# Fitting an antibody to the helices of ribosomal protein bS20

How does an antibody grip a surface where small nonpolar side chains lie scattered among lysines, arginines and acids? Covering the nonpolar groups is favorable, but any charge stripped of water along the way needs a partner. That is the problem at this mostly helical site on the small ribosomal subunit protein bS20 from unclassified Ignavibacteriota.

Target sequence: MANHQSSVKRIRQTKKRNLYNREYKKQVRVAVRAVRESTEYATGMDNLSTAIKVLDRASAKGILHKNNVSRRKSRLSKFIKSLKKD

Starting antibody Fv: VH: QVQLVQSGAEVKKPGASVKLSCKASGYTFTEYYMHWVRQAPGQSLEWLGWIKPKDGKTQYSQKFQDRVTITRDTSARTSYMELSSLRSGDTAVYFCARGHLTRFSTVLNYWGKGTLVTVSS VL: DIQMTQSPDSLAVSLGERATINCKSSQSLLGSSGEINGLAWYQQKPGQPPKVLIYWALIRASGVPDRFSASGSGTDFTLTISSLQAADVAVYYCHQSHSSPYTFGQGTKVEIK

Predicted structure:
Amino acid sequence: MANHQSSVKRIRQTKKRNLYNREYKKQVRVAVRAVRESTEYATGMDNLSTAIKVLDRASAKGILHKNNVSRRKSRLSKFIKSLKKD
Amino acid sequence: QVQLVQSGAEVKKPGASVKLSCKASGYTFTEYYMHWVRQAPGQSLEWLGWIKPKDGKTQYSQKFQDRVTITRDTSARTSYMELSSLRSGDTAVYFCARGHLTRFSTVLNYWGKGTLVTVSS
Amino acid sequence: DIQMTQSPDSLAVSLGERATINCKSSQSLLGSSGEINGLAWYQQKPGQPPKVLIYWALIRASGVPDRFSASGSGTDFTLTISSLQAADVAVYYCHQSHSSPYTFGQGTKVEIK
């Protein structure tokens, strides 16, 4: 039978981590969505900068894997570059 | 660095008009909306309208639509706000602020220092 | 028009303690994609223009300290200062840019207790 205090501590730590990750993933979704909804290059570049910041922080905190972040940044950058008109 | 430099304070009588200016620098003027927002002494902020500098299209708060005109001069990188038929309730600090061209979920991330307009008899 | 109601109107908090400001909109601020709220938080100190702290309800603006965070969606939004500092004495405004006219809350004055 598990130690009662040890079990309570583990449950509390898991809840805190899950809430933290969920809130941070919401920020990622919002920032990525803003890039995808961009229609002008200048504003799109601002939104891309925000998304890069949020993604890099998610990687640094171990919430998203480094390779996942790199792949997403590449795809978002390519999308914004497609908005540039010459 | 982005700067919005506003014209100096104005003192006006009721019934007059005022035209304020906001000169932008440090970014491509035609790529962002310009908003005008005022604040009466001790009060909250009140949005007046925006202008899209690229084509001059505007949207005004319905409260001010009959009295406010927002314009721009792209070669001077300057936006103007004119408010007519002034009354004492129009005494406020008037700000210009740069907004994004996103799906109108705008972020006012750069503000001028504001222009005090005093309307007194 | 979308009405923005803040609570409380004023708040006195000891240095290092948590400050919490609430904002309620009369209509949902959630955009058509179901992900982005047209809600921002601004800080204003005496004699200065407002400064954006949080936009899209959740995203901290560049240069804003980590002690500022925000949450909420739809009609109910919260700004939190996790450890109040002297530099945080200001009036705080929520602002919706979901539907014209773009409206501000009445403001919340934060002071040191």
């Amino acid at each position: 039978m598990a130690n009662h205090q040890s079990s309570v501590k583990r449950i509390r730590q898991t809840k805190k981590r899950n809430l933290y990750n969920r809130e941070y993933k919401k920020q990622v979704r919002v920032a990525v969505r803003a890039v995808r909804e961009s229609t002008e290059y200048a504003t799109g570049m601002d939104n891309l900068s925000t998304a890069i910041k949020v993604l890099d922080r998610a990687s640094a905190k171990g919430i998203l894997h480094k390779n996942n972040v790199s792949r997403r940044k590449s795809r978002l950058s390519k999308f914004i570059k497609s908005l540039k008109k010459d | 660095q982005v700067q919005l430099v506003q014209s100096g304070a104005e003192v006006k009588k009721p019934g007059a008009s005022v035209k304020l200016s906001c000169k932008a620098s440090g970014y491509t003027f035609t790529e962002y909306y310009m908003h005008w927002v005022r604040q009466a002494p001790g009060q909250s902020l009140e949005w007046l309208g925006w202008i899209k500098p690229k084509d001059g299209k505007t949207q005004y708060s319905q409260k001010f639509q009959d009295r406010v005109t927002i314009t721009r001069d792209t070669s001077a990188r300057t936006s103007y706000m004119e408010l007519s038929s002034l009354r004492s309730g129009d005494t406020a600090v008037y700000f210009c602020a740069r907004g994004h061209l996103t799906r109108f979920s705008t972020v006012l991330n750069y503000w001028g220092k504001g222009t005090l307009v005093t309307v007194s008899s | 028009d979308i009405q923005m109601t803040q609570s409380p109107d004023s708040l006195a908090v000891s240095l290092g303690e948590r400050a919490t400001i609430n904002c309620k909109s009369s209509q949902s601020l959630l955009g058509s994609s179901g992900e982005i709220n047209g809600l921002a938080w601004y800080q204003q100190k005496p004699g200065q223009p407002p400064k954006v702290l949080i936009y899209w309800a959740l995203i901290r603006a560049s240069g804003v300290p980590d002690r500022f965070s925000a949450s909420g969606s739809g009609t109910d939004f919260t700004l939190t200062i996790s450890s109040l500092q002297a530099a945080d004495v200001a009036v705080y405004y929520c602002h919706q840019s979901h539907s014209s006219p773009y409206t501000f809350g009445q403001g919340t004055k934060v002071e040191i207790k």

All structures and outcomes here are computed estimates of the interface and its quality, untested by experiment. Residues are numbered sequentially along each chain, without a standard antibody scheme. Each variant is made from and compared with the parent, the best design up to that point.

## The heavy-chain CDR-H3 loop

What does heavy-chain His100Pro do in CDR-H3?

It is predicted to be beneficial, and this variant becomes the parent. Proline rests against target Thr43 as histidine did, while elsewhere light-chain Glu35 gains a salt bridge to target Arg29. Since the local contact is the same, the benefit may come from proline's ring restraining the loop in a suitable shape.

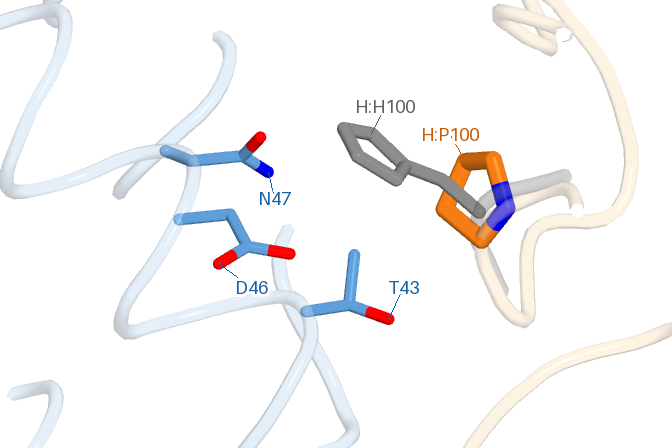
Heavy-chain His100Pro beside target Thr43, Asp46 and Asn47, with the old side chain gray, the new one orange and target residues blue. In every panel, a dashed line is a polar contact in that particular model; the description keeps to bonds found in a majority of the models.

How does heavy-chain Phe104Tyr, further along the loop, compare?

Predicted binding is essentially unchanged, so the parent stays. Phenylalanine only grazes target Glu37, and tyrosine finds no lasting partner on the target despite its added hydroxyl. A salt bridge appears between light-chain Asp66 and target Arg57, with no net benefit.

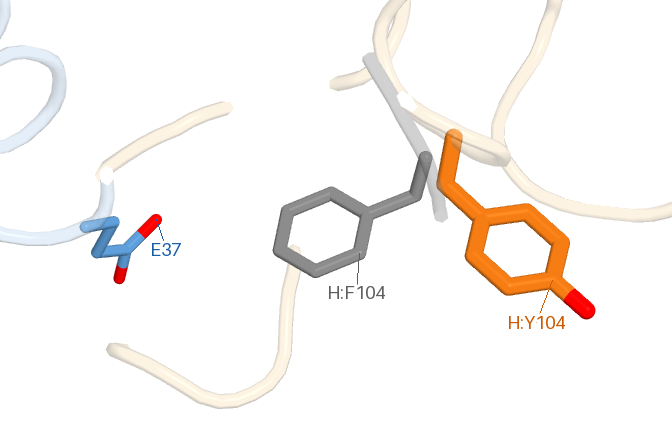
Heavy-chain Phe104Tyr with target Glu37.

## The light-chain loops and neighboring CDR-H3

What follows from light-chain Leu58Phe in CDR-L2?

Predicted binding is greatly reduced, and leucine is kept. Leucine lies against target Lys26, whereas the phenylalanine variant cannot be placed reliably on the target. The rigid ring may be too bulky here, though there are no trustworthy new contacts to show it.

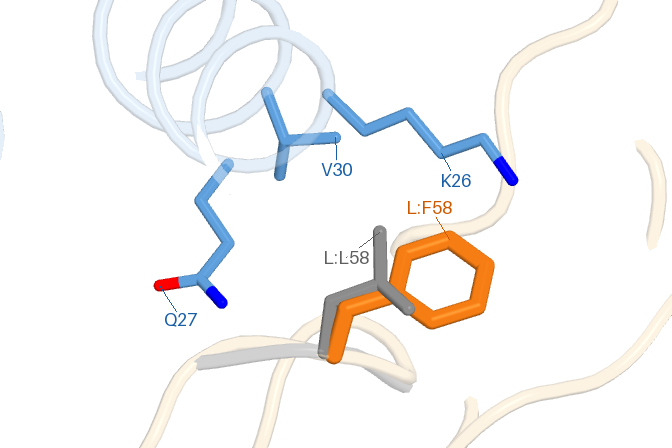
Light-chain Leu58Phe, laid onto the parent's pose, with target Lys26, Gln27 and Val30.

What if heavy-chain Pro100Leu is paired with light-chain Ile36Val in CDR-L1?

The pair is predicted to be strongly deleterious and is dropped. Leucine meets target Asp46 where proline met Thr43, and valine touches target Val30 and Arg33 where isoleucine covered Arg33 and Ala34. The antibody shifts: heavy-chain Leu101 loses its contact with target Glu40 and its backbone hydrogen bond to target Thr43, and light-chain Ser33 loses its hydrogen bond to target Glu37. This variant alone cannot divide the blame between the substitutions.

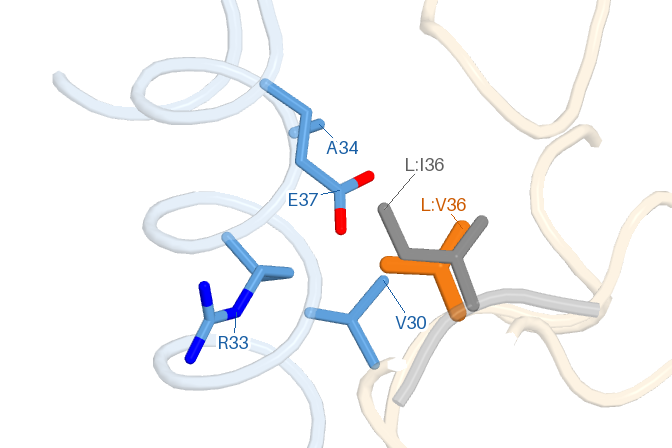
Light-chain Ile36Val with target Val30, Arg33, Ala34 and Glu37.

How does light-chain Leu58Thr fare?

It is predicted to be deleterious and is not kept. Leucine's contact with target Lys26 gives way to a glancing touch on target Gln27. Lysine has a long hydrocarbon stem that leucine can lean on, and threonine is probably too short and polar to do the same. With the phenylalanine result, this suggests a preference for a medium-sized aliphatic side chain.

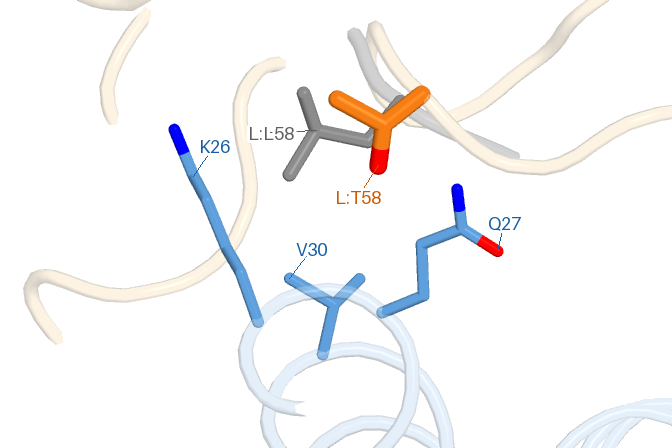
Light-chain Leu58Thr with target Lys26, Gln27 and Val30.

What is the effect of light-chain Trp56Gln, also in CDR-L2?

Predicted binding is sharply reduced, and the parent stands. Tryptophan spans target Val30, Ala34 and Asn47, while glutamine holds no steady contact and the antibody adopts a different pose. The broad indole ring probably anchors the interface by covering small nonpolar side chains, which a flexible amide does poorly.

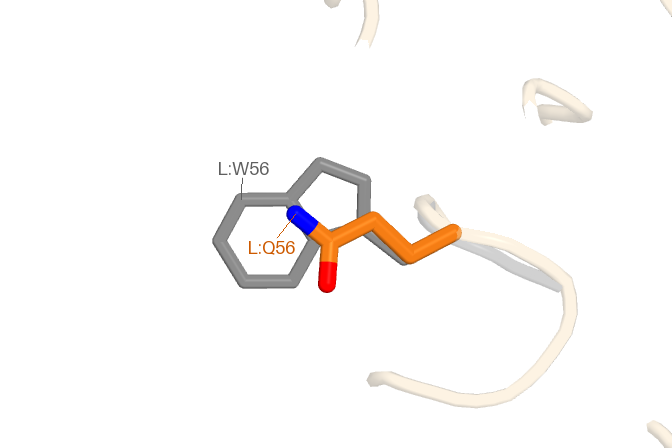
Light-chain Trp56Gln, with the parent laid onto the new pose and no target residue near enough to draw.

And light-chain Ile36Phe, back in CDR-L1?

This substitution is predicted to be highly deleterious, so isoleucine remains. Phenylalanine contacts target Val30 instead of Arg33 and Ala34. Around it, light-chain Ser33 loses its hydrogen bond to target Glu37, light-chain Glu35 its packing against target Arg33, and light-chain Ile59 its contact with target Val30. The ring seems to displace its neighbors, suggesting that shape matters here as well as hydrophobicity.

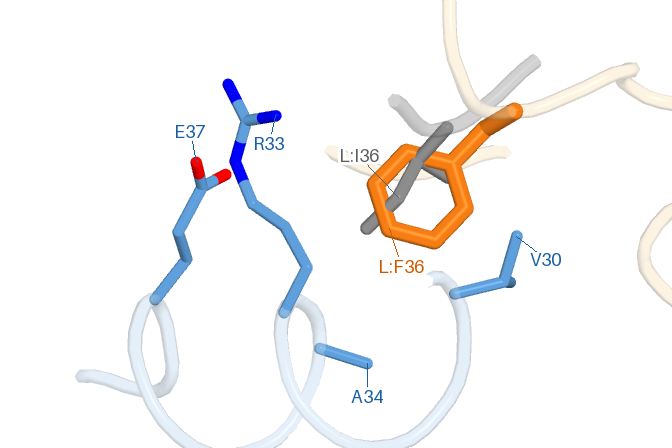
Light-chain Ile36Phe with target Val30, Arg33, Ala34 and Glu37.

What comes of light-chain Ser33Asn in the same loop?

It is predicted to be neutral, and serine is retained. Both residues touch target Arg33 and hydrogen-bond to target Glu37, and asparagine also packs against that glutamate. Light-chain Glu35 trades its packing against target Arg33 for a salt bridge with it. Either small hydrogen-bond donor appears to serve.

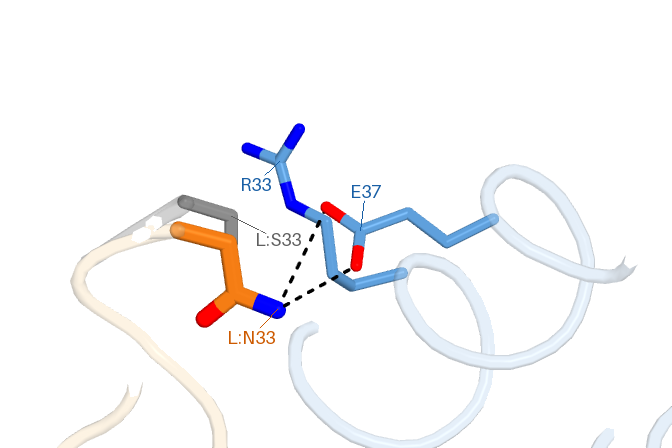
Light-chain Ser33Asn with target Arg33 and Glu37.

Where does light-chain Ile59Val, in CDR-L2, leave the design?

Predicted binding is reduced, and the variant is set aside. Isoleucine sits against target Gln27 and Val30, but valine, one carbon smaller, only skims those residues and target Thr50 and Val54. Salt bridges form from light-chain Glu35 to target Arg33 and from light-chain Asp66 to target Arg57, yet they apparently cannot make up for the looser packing.

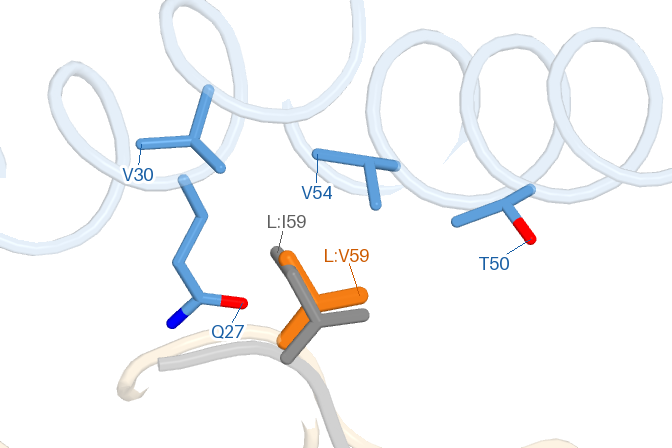
Light-chain Ile59Val with target Gln27, Val30, Thr50 and Val54.

What happens with light-chain Trp56Ser?

It is predicted to be severely deleterious, and tryptophan stays. The parent's ring covers target Val30, Ala34 and Asn47, but with serine no dependable pose emerges. Both smaller, polar replacements fare badly, supporting the idea that this patch needs a large nonpolar surface.

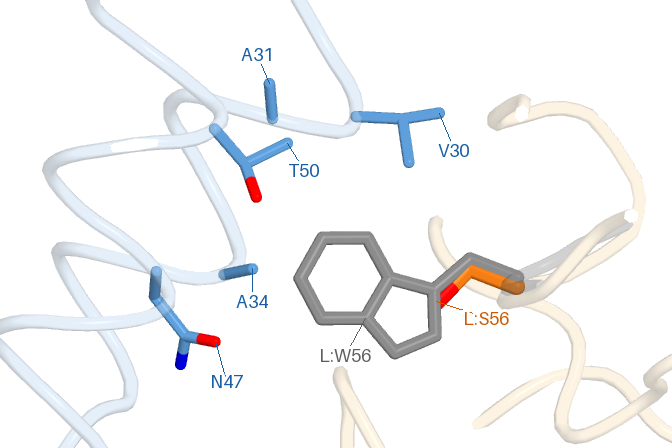
Light-chain Trp56Ser, laid onto the parent's pose, with target Val30, Ala31, Ala34, Asn47 and Thr50.

## The heavy-chain side of the interface

How does the design respond to heavy-chain Glu31Val in CDR-H1?

Predicted binding is greatly reduced, so glutamate is kept. It rests against target Ala42 in the parent, whereas the valine variant has no convincing placement. Valine might seem a natural partner for alanine, and the contacts do not explain the loss.

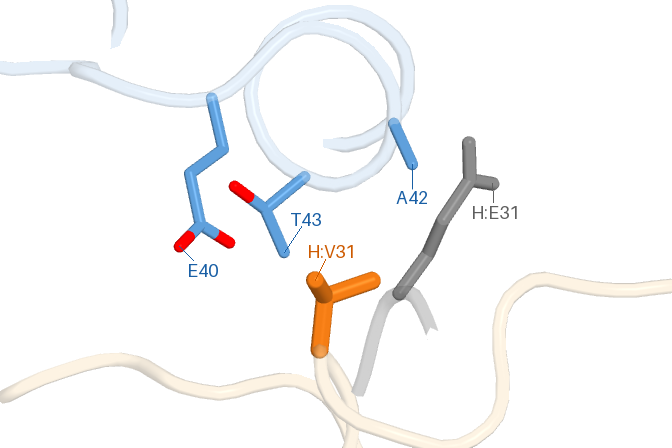
Heavy-chain Glu31Val with target Glu40, Ala42 and Thr43.

What does heavy-chain Pro100Leu do by itself?

It is predicted to be deleterious, and proline remains. The contact again moves from target Thr43 to Asp46. Target Glu40 gains a salt bridge with heavy-chain Lys54 but also comes near the like charge of heavy-chain Glu31. Proline's advantage over both histidine and leucine fits a role in shaping the loop. The loss is milder than in the paired variant, suggesting that light-chain Ile36Val adds harm there.

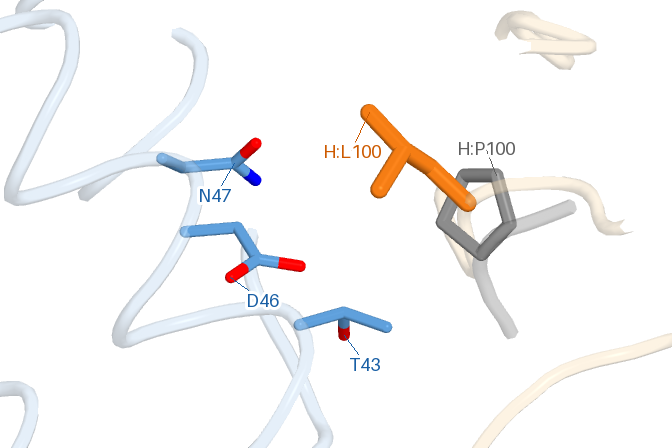
Heavy-chain Pro100Leu with target Thr43, Asp46 and Asn47.

## The light-chain framework

What about light-chain Tyr55Gln, just before CDR-L2?

Predicted binding is improved, making this the new parent. Tyrosine's hydrogen bond to target Thr50 gives way to a faint touch from glutamine. Light-chain Ile59 moves from target Val30 to Val54, and salt bridges join light-chain Glu35 to target Arg33 and light-chain Asp66 to target Arg57. Removing the ring may let the surrounding surface settle better. The bridges alone are an unlikely explanation, since both also appear with light-chain Ile59Val.

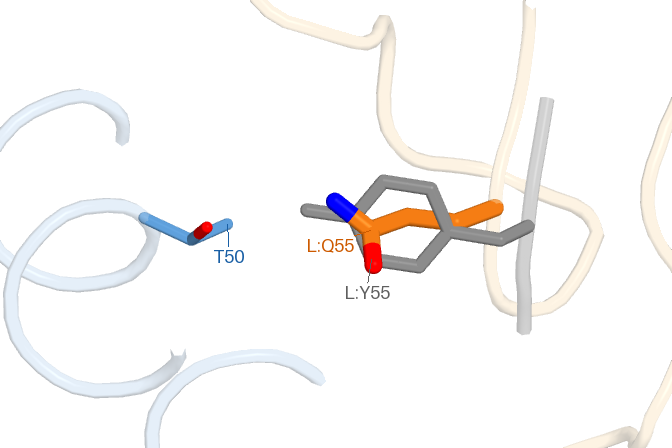
Light-chain Tyr55Gln with target Thr50.

## CDR-H1 and CDR-H3

What do heavy-chain Glu31Thr and Tyr32Ala do together?

They are predicted to be strongly deleterious, and neither is adopted. Where glutamate leaned on target Ala42, threonine touches target Tyr41 and makes a backbone-to-backbone hydrogen bond with Ala42. Tyrosine packed against target Ala42 and Asp46 and hydrogen-bonded to the latter, but alanine merely brushes target Glu40, Ala42 and Thr43.

Heavy-chain Tyr27 and Arg98 now reach target Ala42, and heavy-chain Tyr33 reaches target Glu40. However, heavy-chain Leu101 loses its hold on target Glu40 and Thr43, and heavy-chain Phe104 leaves target Ala34. The new contacts seem a poor exchange, though neither substitution can be singled out.

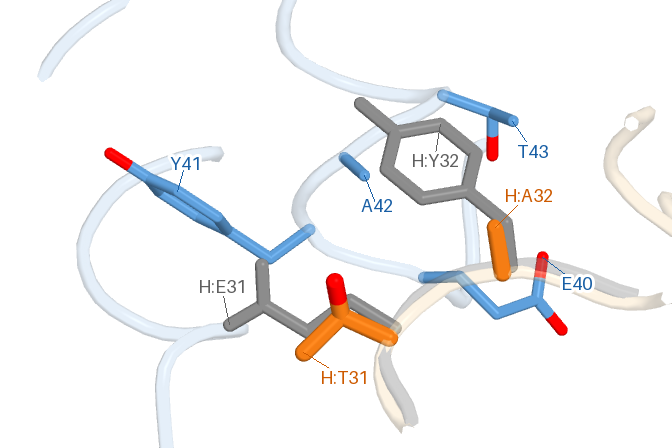
Heavy-chain Glu31Thr and Tyr32Ala, with the parent laid onto the new pose, beside target Glu40, Tyr41, Ala42 and Thr43.

How does heavy-chain Thr102Ile turn out in CDR-H3?

Predicted binding is steeply reduced, and the parent is retained. Threonine makes only marginal contact with target Thr43, yet the isoleucine variant yields no reliable pose. So light a contact does not explain the result; perhaps threonine's size or hydroxyl supports the loop's conformation.

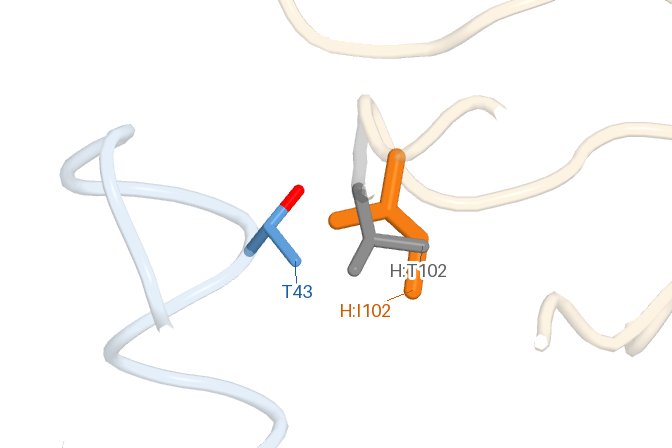
Heavy-chain Thr102Ile, laid onto the parent's pose, with target Thr43.

## CDR-L1, CDR-L2 and CDR-H3

What results from combining light-chain Glu35Val and Leu58Ile?

The combination is predicted to be beneficial and becomes the parent. In CDR-L1, valine gives up glutamate's salt bridge to target Arg33 and nestles against target Arg29, Val30 and Arg33. In CDR-L2, isoleucine keeps leucine's contact with target Lys26 and adds Gln27 and Val30. Light-chain Ile59 regains target Val30, while light-chain Ser33 stops packing against target Arg33. Fuller nonpolar cover around target Val30 plausibly explains the gain, but the credit belongs to the pair.

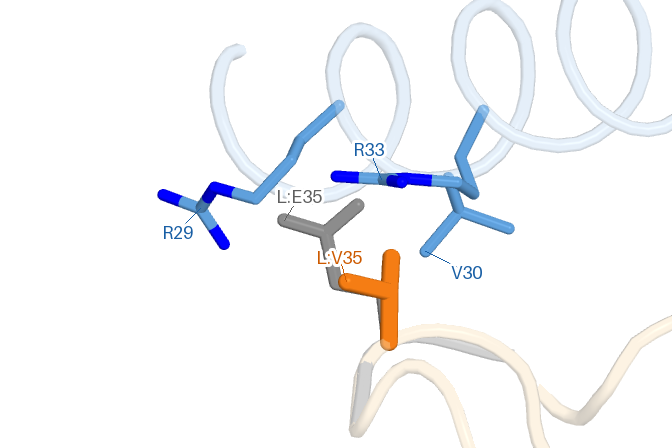
Light-chain Glu35Val with target Arg29, Val30 and Arg33.

What does heavy-chain Leu101Ala do in CDR-H3?

It is predicted to be neutral, and leucine stays. Alanine preserves both the contact with target Glu40 and the backbone hydrogen bond to target Thr43, although heavy-chain Phe104 loses its contact with target Glu37. This position probably contributes mainly through its backbone and the base of its side chain.

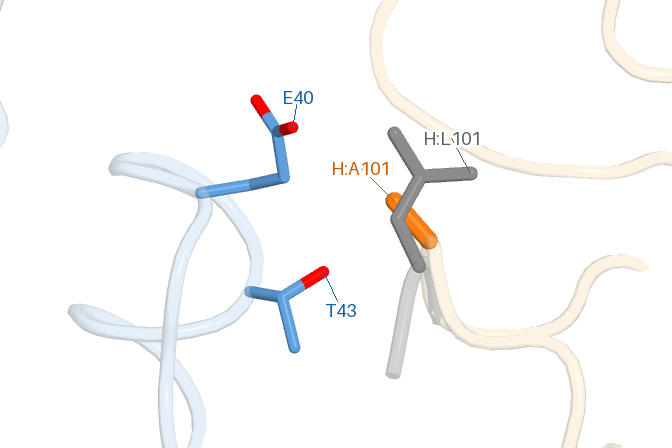
Heavy-chain Leu101Ala with target Glu40 and Thr43.

## The whole interface

Which design comes out best?

It carries heavy-chain His100Pro and light-chain Glu35Val, Tyr55Gln and Leu58Ile. Its predicted binding is greatly improved over the start, and its interface is modelled with confidence.

Its sequence: VH: QVQLVQSGAEVKKPGASVKLSCKASGYTFTEYYMHWVRQAPGQSLEWLGWIKPKDGKTQYSQKFQDRVTITRDTSARTSYMELSSLRSGDTAVYFCARGPLTRFSTVLNYWGKGTLVTVSS VL: DIQMTQSPDSLAVSLGERATINCKSSQSLLGSSGVINGLAWYQQKPGQPPKVLIQWAIIRASGVPDRFSASGSGTDFTLTISSLQAADVAVYYCHQSHSSPYTFGQGTKVEIK

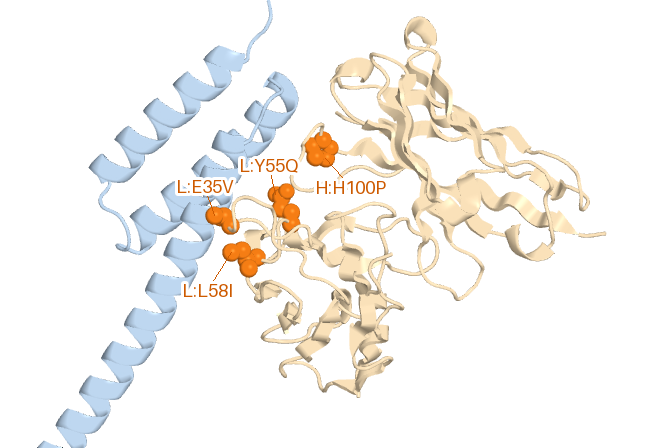
The final complex, with the target pale blue, the antibody pale orange and side chains that differ from the start as orange spheres.

What does this target want from a binder?

The predictions favor closely fitted nonpolar cover over target Val30, Ala34 and the stems of nearby lysine and arginine residues. Light-chain Trp56 supplies a broad ring, flanked by light-chain Ile36 and Ile59 and by the jointly introduced Val35 and Ile58. At the polar margins, the favored design has a small donor at light-chain position 33 for target Glu37, and glutamine in place of tyrosine at light-chain position 55. Light-chain Ser62 and Asp66 pair with target Lys53 and Arg57 in the model, though no substitution tests them.

On the heavy chain, the predictions favor Pro100 against target Thr43, a backbone hydrogen bond to that residue from Leu101 or Ala101, and retention of Thr102. They also favor keeping heavy-chain Glu31 and Tyr32 beside target Ala42 and Asp46, although the tyrosine is only tested in a pair.

The changes they disfavor are phenylalanine at light-chain positions 36 and 58, smaller or more polar residues in the light chain's nonpolar cluster, and branched hydrophobic residues at heavy-chain positions 31, 100 and 102. Extra salt bridges do not reliably improve predicted binding, so close packing appears to be the better guide on this charged surface.